Engineer: The target is a bacterial DUF86 domain-containing protein: MVKHSLLTAKMMMAEEFIGRVREKLPASFATFETDRDLQDLVLFNLIQAIQTCVDIAAHIISDERMGAAGSMNEFFYRLQEKGVITVDLTQRLVKAVGFRNVCVHGYLDLDFNVAYQAAATGITDLEDFLAAVVRRYLS

The starting binder is a nanobody: QVQLVESGGGLVQPRGSLRLSCAASGFIRSIHKVSWYRQAPGKEREMVSTIRTITGITNYSDSVKGRFTISRDNAKNTVYLHMNSLKPEDTAVYYCNANGSSSAPWGQGTQVTVSS

This is the structural model for those sequences.
Amino acid sequence: MVKHSLLTAKMMMAEEFIGRVREKLPASFATFETDRDLQDLVLFNLIQAIQTCVDIAAHIISDERMGAAGSMNEFFYRLQEKGVITVDLTQRLVKAVGFRNVCVHGYLDLDFNVAYQAAATGITDLEDFLAAVVRRYLS
Amino acid sequence: QVQLVESGGGLVQPRGSLRLSCAASGFIRSIHKVSWYRQAPGKEREMVSTIRTITGITNYSDSVKGRFTISRDNAKNTVYLHMNSLKPEDTAVYYCNANGSSSAPWGQGTQVTVSS
């Protein structure tokens, strides 16, 4: 199996989306609040970054035969059970999935102050996840 | 705005070694990958190597694989290209680029000349 090449490709995708959020997120909420194009660009990349991290988790679980999972959160709980990620990081990733789901189901009603804070702080959680995967599977 | 400055070029003999530096300043938190490109006279600019800043994943063109190593010093906000076993065909102006896009302009580059 070419597990490392597939995992590496997904990790690079996640890193591209995370990098776009870092590049485009303005220093102030005031700038973010008034620029719809910037809102869409930041949130699209954040949603994609979260989804790609879920896909990485799903790939690892499948390759390691950690059992079936019925939801995005279950992928992260399985990784926690296997010691890939900590309890604290798991809780933060589960919150990221919750935010992604709110965006998918209610984008037009989204509270953009909440979205700004999610982008500003949530990127670190996704980076920590990628670092954990690197330490466990690519180092 | 991110600014990248290349340095470390020079004249070397075949099979020699050289280390290039790409120093970043400005809004450096926006940088998620740094790439080295090179352009020889009369040729198109080509990618040489890339390093990703979150994962540390590196890529190399086939022409430099096994001879060049890309690395990053986070404390100095500098990316290095360690070039070993240099050949005359490595002669070019070397450029670094942030995020592989038009989001940062090309720098002046640094000339590498491998004498025959």

How does it sit?

Analyst: All structures and outcomes here are computed, with no lab measurement behind them, and numbering is sequential along each chain. The nanobody lies against a helical face. In CDR1, His32 and Lys33 engage target Glu16. In CDR2, Arg52 also reaches Glu16, residues 53 to 55 make backbone hydrogen bonds to target Glu15, and Ile57 rests on target Thr8 and Met12. Each trial modifies the best design so far, the template.

Engineer: Binder Arg52 touches target Met12 and Glu15 and forms a salt bridge with Glu16. Would you expect R52Y to destabilise the complex?

Analyst: No, it is likely stabilised, and this becomes the template. Tyr52 hydrogen-bonds to Glu16 and lies against all three residues, though binder Thr55 loses its packing against Glu15. The ring's broad contact may outweigh the lost charge.

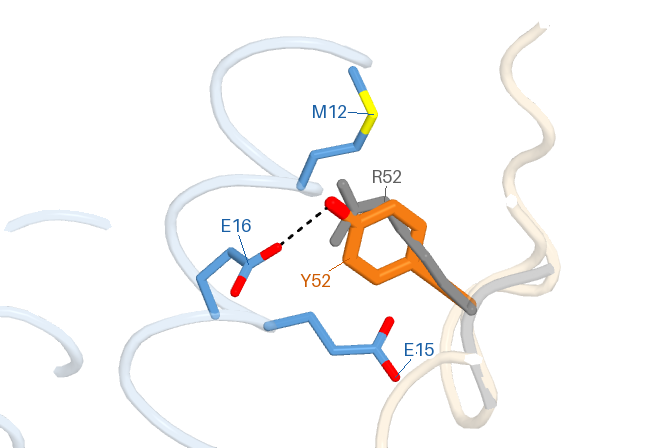
R52Y beside target Met12, Glu15 and Glu16, with the old side chain gray, the new one orange and target residues blue. In every panel, a dashed line is a polar contact in that particular model; only those that persist from model to model count as bonds in the text.

Engineer: Binder His32 hydrogen-bonds to target Glu16 and touches Glu15 and Gly19. Would H32K outcompete the template?

Analyst: No, it would plausibly lose badly, with no reliable placement on the target. Positive charge seems insufficient even beside glutamates; a flat ring may fit better over the tiny Gly19.

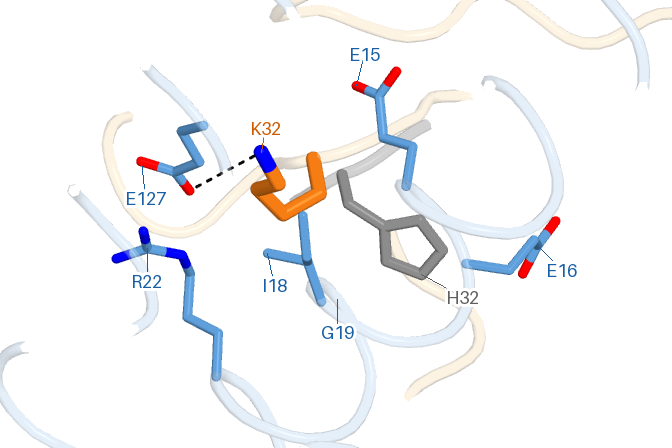
H32K near target Glu15, Glu16 and Gly19.

Engineer: Does I28V/H32Y/I54V damage the interface? Besides that histidine, it replaces binder Ile28, which has no steady contact, and Ile54, which touches target Glu15 and Glu127.

Analyst: No, it likely benefits binding, and all three swaps carry forward. Tyr32 keeps the Glu16 hydrogen bond and covers Gly19, Val54 retains the isoleucine's contacts, and Val28 stays clear. No single swap can take the credit.

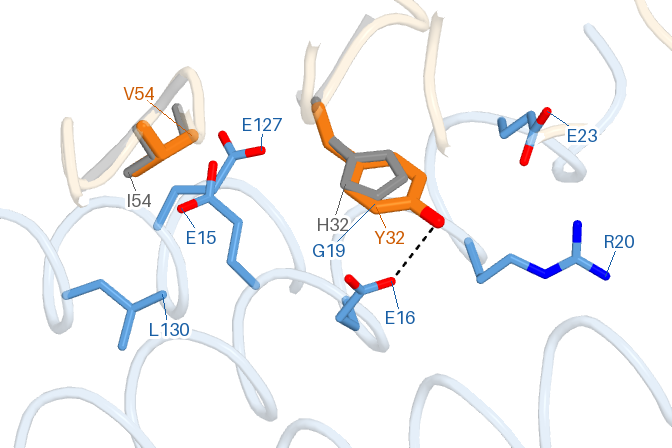
H32Y and I54V with target Glu15, Glu16, Gly19 and Glu127.

Engineer: Binder Thr53 holds target Glu15 through its backbone. With T53R, would binding suffer?

Analyst: No, predicted binding improves, so Arg53 joins the template. The backbone bond survives, and a new salt bridge to target Glu127 probably outweighs repulsion from nearby target Arg22.

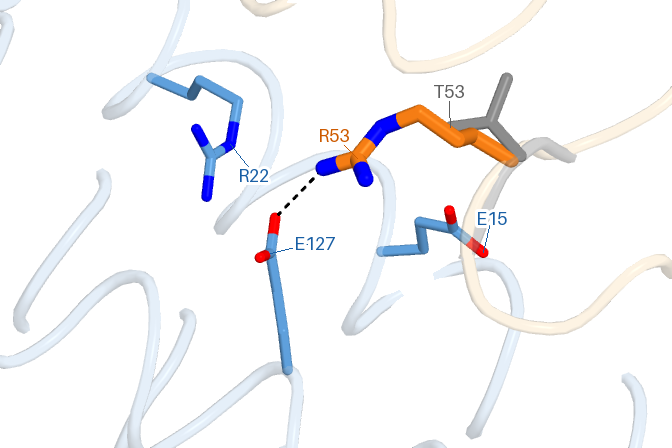
T53R with target Glu15, Arg22 and Glu127.

Engineer: Binder Ser30 grazes target Arg22 and Glu23, Tyr52 spans Met12, Glu15 and Glu16, and Asn99 in CDR3 rests against Glu23. Would S30R/Y52T/N99D destabilise the complex?

Analyst: Yes, likely severely, and no dependable pose emerges. Losing the ring or putting an acid beside Glu23 could each hurt, but this trial cannot separate them.

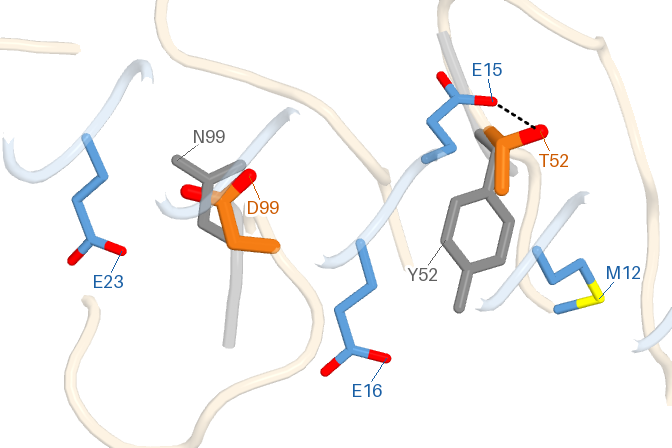
Y52T and N99D with target Met12, Glu15, Glu16 and Glu23.

Engineer: Binder Arg29 sits near the like-charged target Arg22. Would R29S beat the template?

Analyst: Plausibly not; they look evenly matched, so Arg29 stays. Serine only brushes Arg22, and the repulsion it removes was perhaps weak.

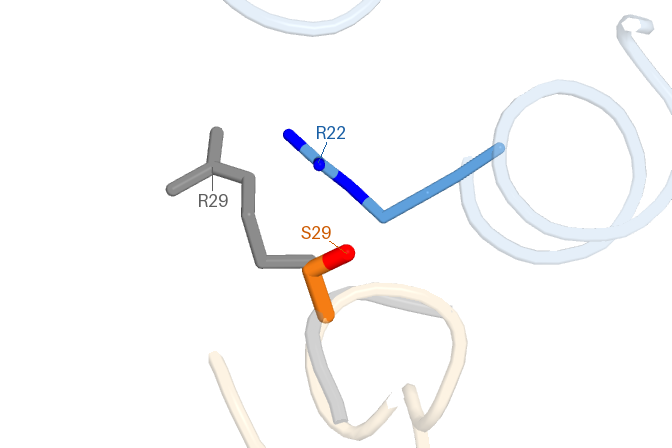
R29S beside target Arg22.

Engineer: Binder Ser101 has no lasting target contact. Does S101N harm the interface?

Analyst: No, binding likely holds, and the template stands. Asparagine finds no partner either.

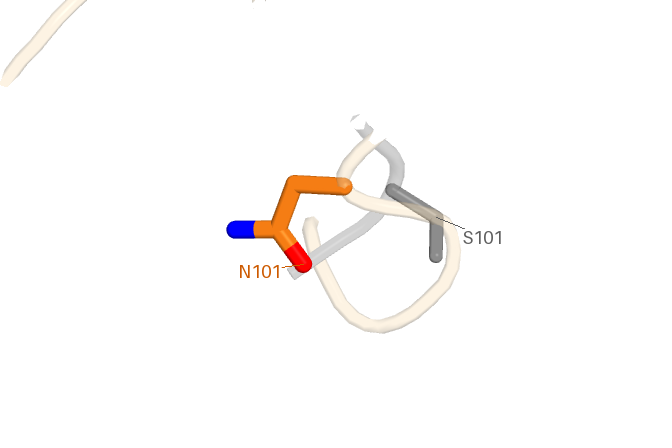
S101N, with no target residue close enough to draw.

Engineer: Binder Ser30 skims target Arg22 and Glu23. Would binding suffer with S30T?

Analyst: No, it is predicted to hold steady, and we keep serine. Threonine touches both just as lightly, so its extra methyl apparently adds little.

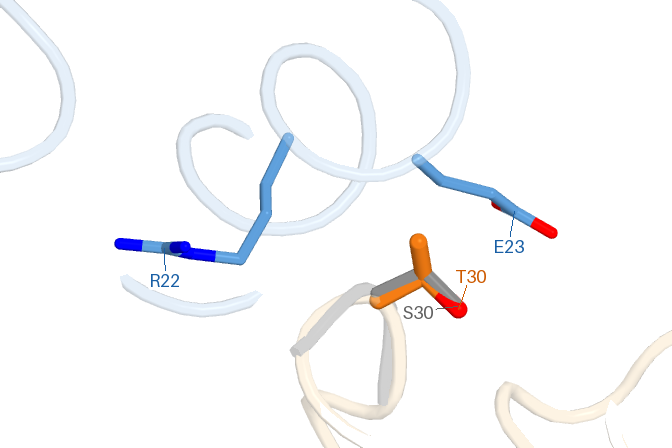
S30T near target Arg22 and Glu23.

Engineer: Binder Ser103 makes no consistent contact. Would you expect S103G to destabilise the complex?

Analyst: No, stability likely stays the same, as does the template. Glycine also remains off the interface.

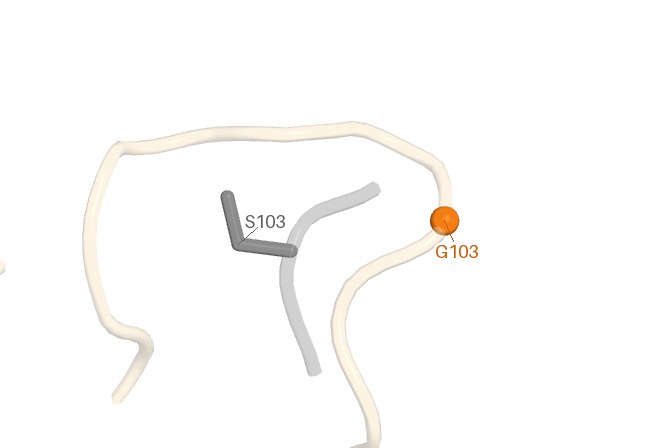
S103G, with the old binder laid onto the new pose and no target residue near enough to draw.

Engineer: Binder Lys33 lies against target Glu16 and forms a salt bridge with it. Would K33S outcompete the template?

Analyst: No, it would plausibly lose. Serine seems too short to reach Glu16. Binder Tyr32 also loses its hydrogen bond there, and Ser30 replaces Asn99 against target Glu23, suggesting that the lysine steadies the surrounding contacts.

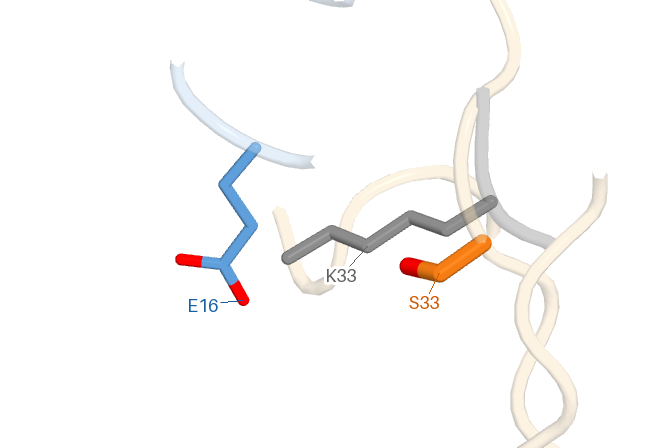
K33S beside target Glu16.

Engineer: Binder Tyr32 and Tyr52 hydrogen-bond to target Glu16, while Arg53 pairs with Glu127. Can you tell me whether Y32V/Y52L/R53Y damages the interface?

Analyst: Yes, binding likely suffers greatly, and the binder's position becomes uncertain. Valine and leucine cannot supply those hydrogen bonds, nor tyrosine the salt bridge, though each one's share is unknown.

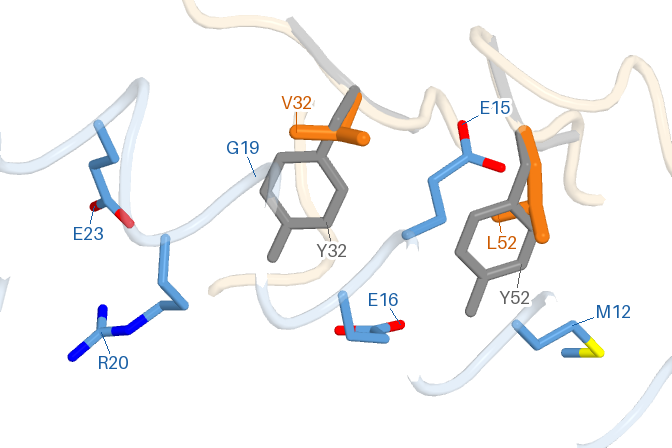
Y32V and Y52L with target Met12, Glu15, Glu16 and Gly19.

Engineer: Binder Asn99 touches target Glu23. If N99Y were made, would binding suffer?

Analyst: Yes, the predicted drop is large. Tyrosine keeps no steady contact, perhaps because its ring cannot fit where the compact amide sits.

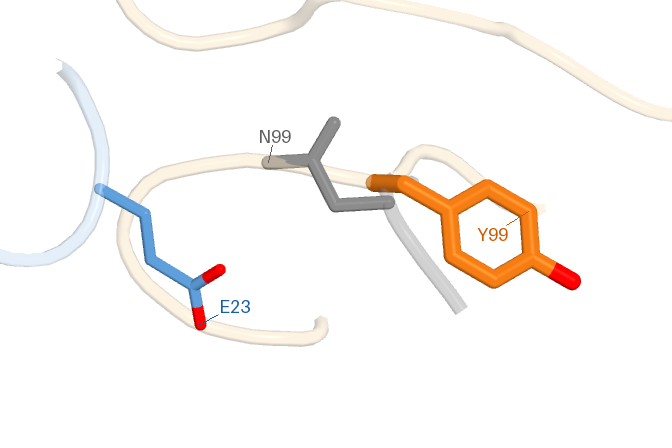
N99Y near target Glu23.

Engineer: Binder Tyr32 covers target Glu16 and Gly19, Val54 meets Glu15 and Glu127, and Ser103 is free. Would Y32Q/V54Y/S103A destabilise the complex?

Analyst: Yes, likely by a lot, leaving no trustworthy pose. Ring loss at 32 or crowding at 54 seems likelier than trouble at 103, where glycine is tolerated.

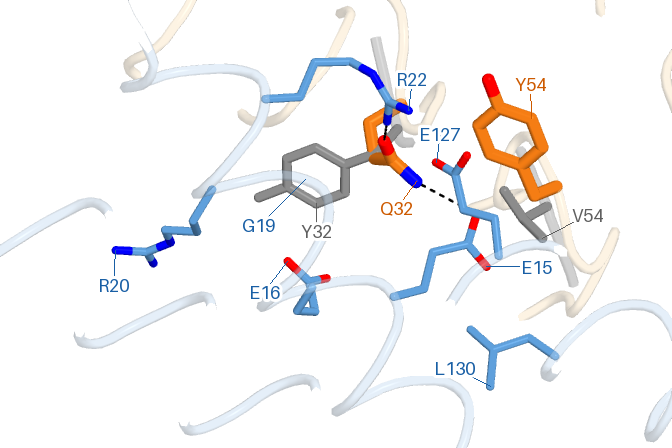
Y32Q and V54Y with target Glu15, Glu16, Gly19 and Glu127.

Engineer: Binder Arg29 neighbours target Arg22, Ile57 touches Thr8, Met11 and Met12, and Asn99 meets Glu23. Would R29T/I57F/N99S beat the template?

Analyst: No, it would plausibly fall far behind. Phe57 additionally reaches target Val134 and Leu138, Thr29 grazes Arg22, and Ser99 loses Glu23. That loss may matter, though the swaps are confounded; extra hydrophobic contact does not rescue the combination.

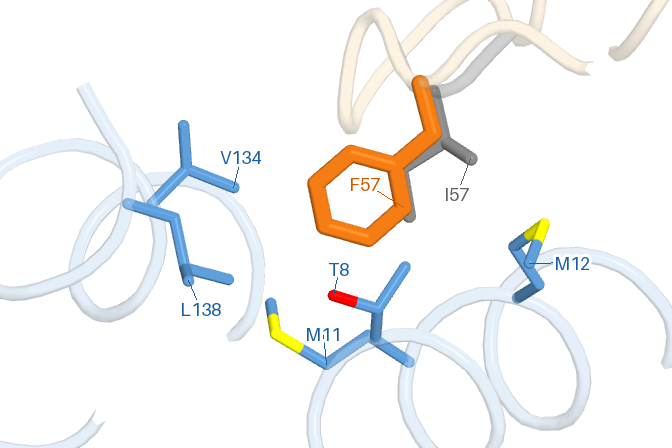
I57F with target Thr8, Met11, Met12, Val134 and Leu138.

Engineer: Binder Tyr52 lies across target Met12, Glu15 and Glu16, hydrogen-bonding to the last. Does Y52H damage the interface?

Analyst: Yes, binding likely suffers heavily. Histidine keeps the hydrogen bond but stops packing against Glu16. Binder Tyr32 loses its Glu16 bond, Lys33 its packing there, and Asn99 its Glu23 contact. Since arginine and tyrosine both fare better, side-chain reach may be what counts.

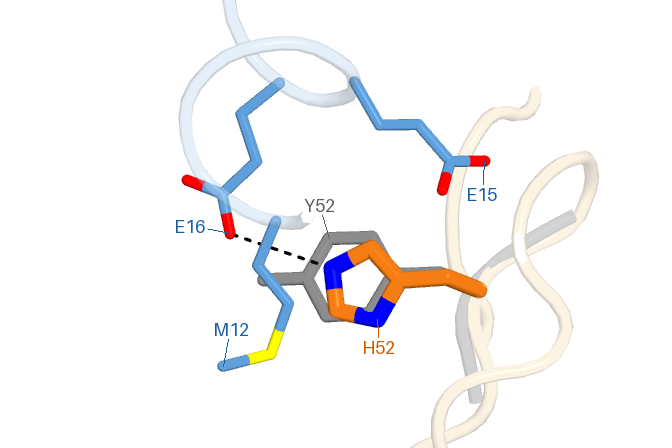
Y52H with target Met12, Glu15 and Glu16.

Engineer: Binder Thr55 touches target Met11, Leu130 and Val134, and bonds to Glu15 through both backbone and side chain. Would binding suffer with T55I?

Analyst: Yes, it is predicted to weaken. Isoleucine adds packing against Met12 and Glu15 but loses the side-chain hydrogen bond, and binder Asn99 leaves Glu23. The hydroxyl appears worth more than added hydrophobic bulk.

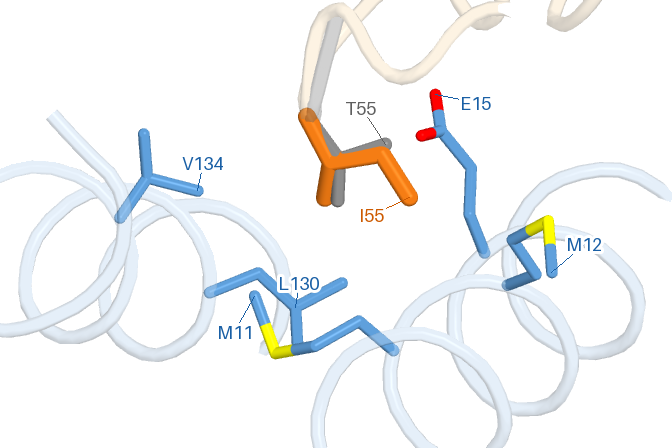
T55I with target Met11, Met12, Glu15, Leu130 and Val134.

Engineer: Binder Ser30 brushes target Arg22 and Glu23, while Tyr32 and Lys33 hold Glu16. Would you expect S30H/Y32E/K33R to destabilise the complex?

Analyst: Yes, likely drastically, with no credible placement. A glutamate at 32 could be repelled by target Glu16, but the other swaps may contribute.

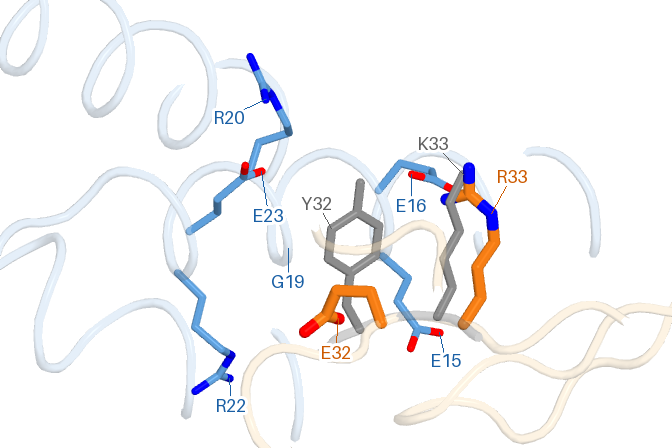
Y32E and K33R near target Glu15, Glu16 and Gly19.

Engineer: Would N99G, removing the binder side chain that meets target Glu23, outcompete the template?

Analyst: No, it would plausibly lose. The contact disappears, as it does with tyrosine, but the penalty is smaller, perhaps because glycine crowds nothing.

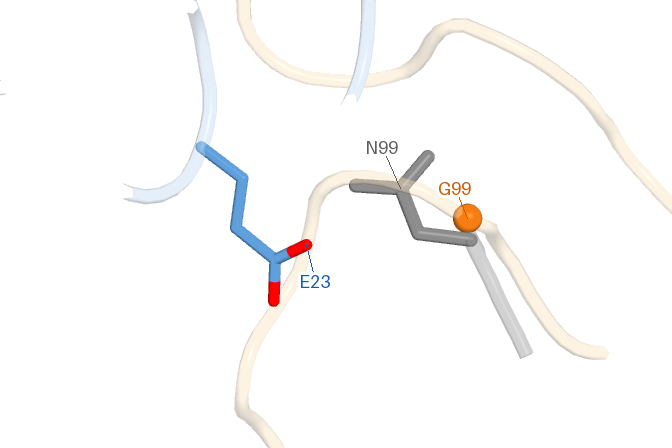
N99G near target Glu23.

Engineer: Which design comes out best overall?

Analyst: The one carrying I28V/H32Y/R52Y/T53R/I54V. It is predicted to bind far better than the start, with a confidently modelled interface.

Its sequence is: QVQLVESGGGLVQPRGSLRLSCAASGFVRSIYKVSWYRQAPGKEREMVSTIYRVTGITNYSDSVKGRFTISRDNAKNTVYLHMNSLKPEDTAVYYCNANGSSSAPWGQGTQVTVSS

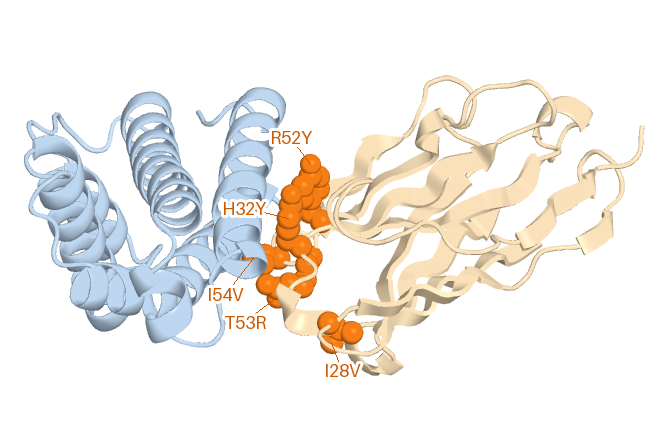
The final complex, with the target pale blue, the binder pale orange and side chains that differ from the start as orange spheres.

Engineer: What does this target want from a binder?

Analyst: The predictions favor surrounding target Glu16 with binder Lys33 for a salt bridge and tyrosines at 32 and 52 for packing and hydrogen bonds. Target Glu15 takes backbone bonds from binder residues 53 to 55, plus the Thr55 hydroxyl. Arg53 supplies a positive partner for target Glu127, and the compact, polar Asn99 suits target Glu23. Val54 and Ile57 provide modest hydrophobic packing, though neither is tested alone.

The conservative or small swaps tried singly at binder positions 29, 30, 101 and 103 change little. The predictions argue against lysine at 32, serine at 33, histidine at 52, isoleucine at 55, and tyrosine or glycine at 99. On this acidic face, they favor polar groups with the right shape and reach over simply adding positive charge or hydrophobic bulk.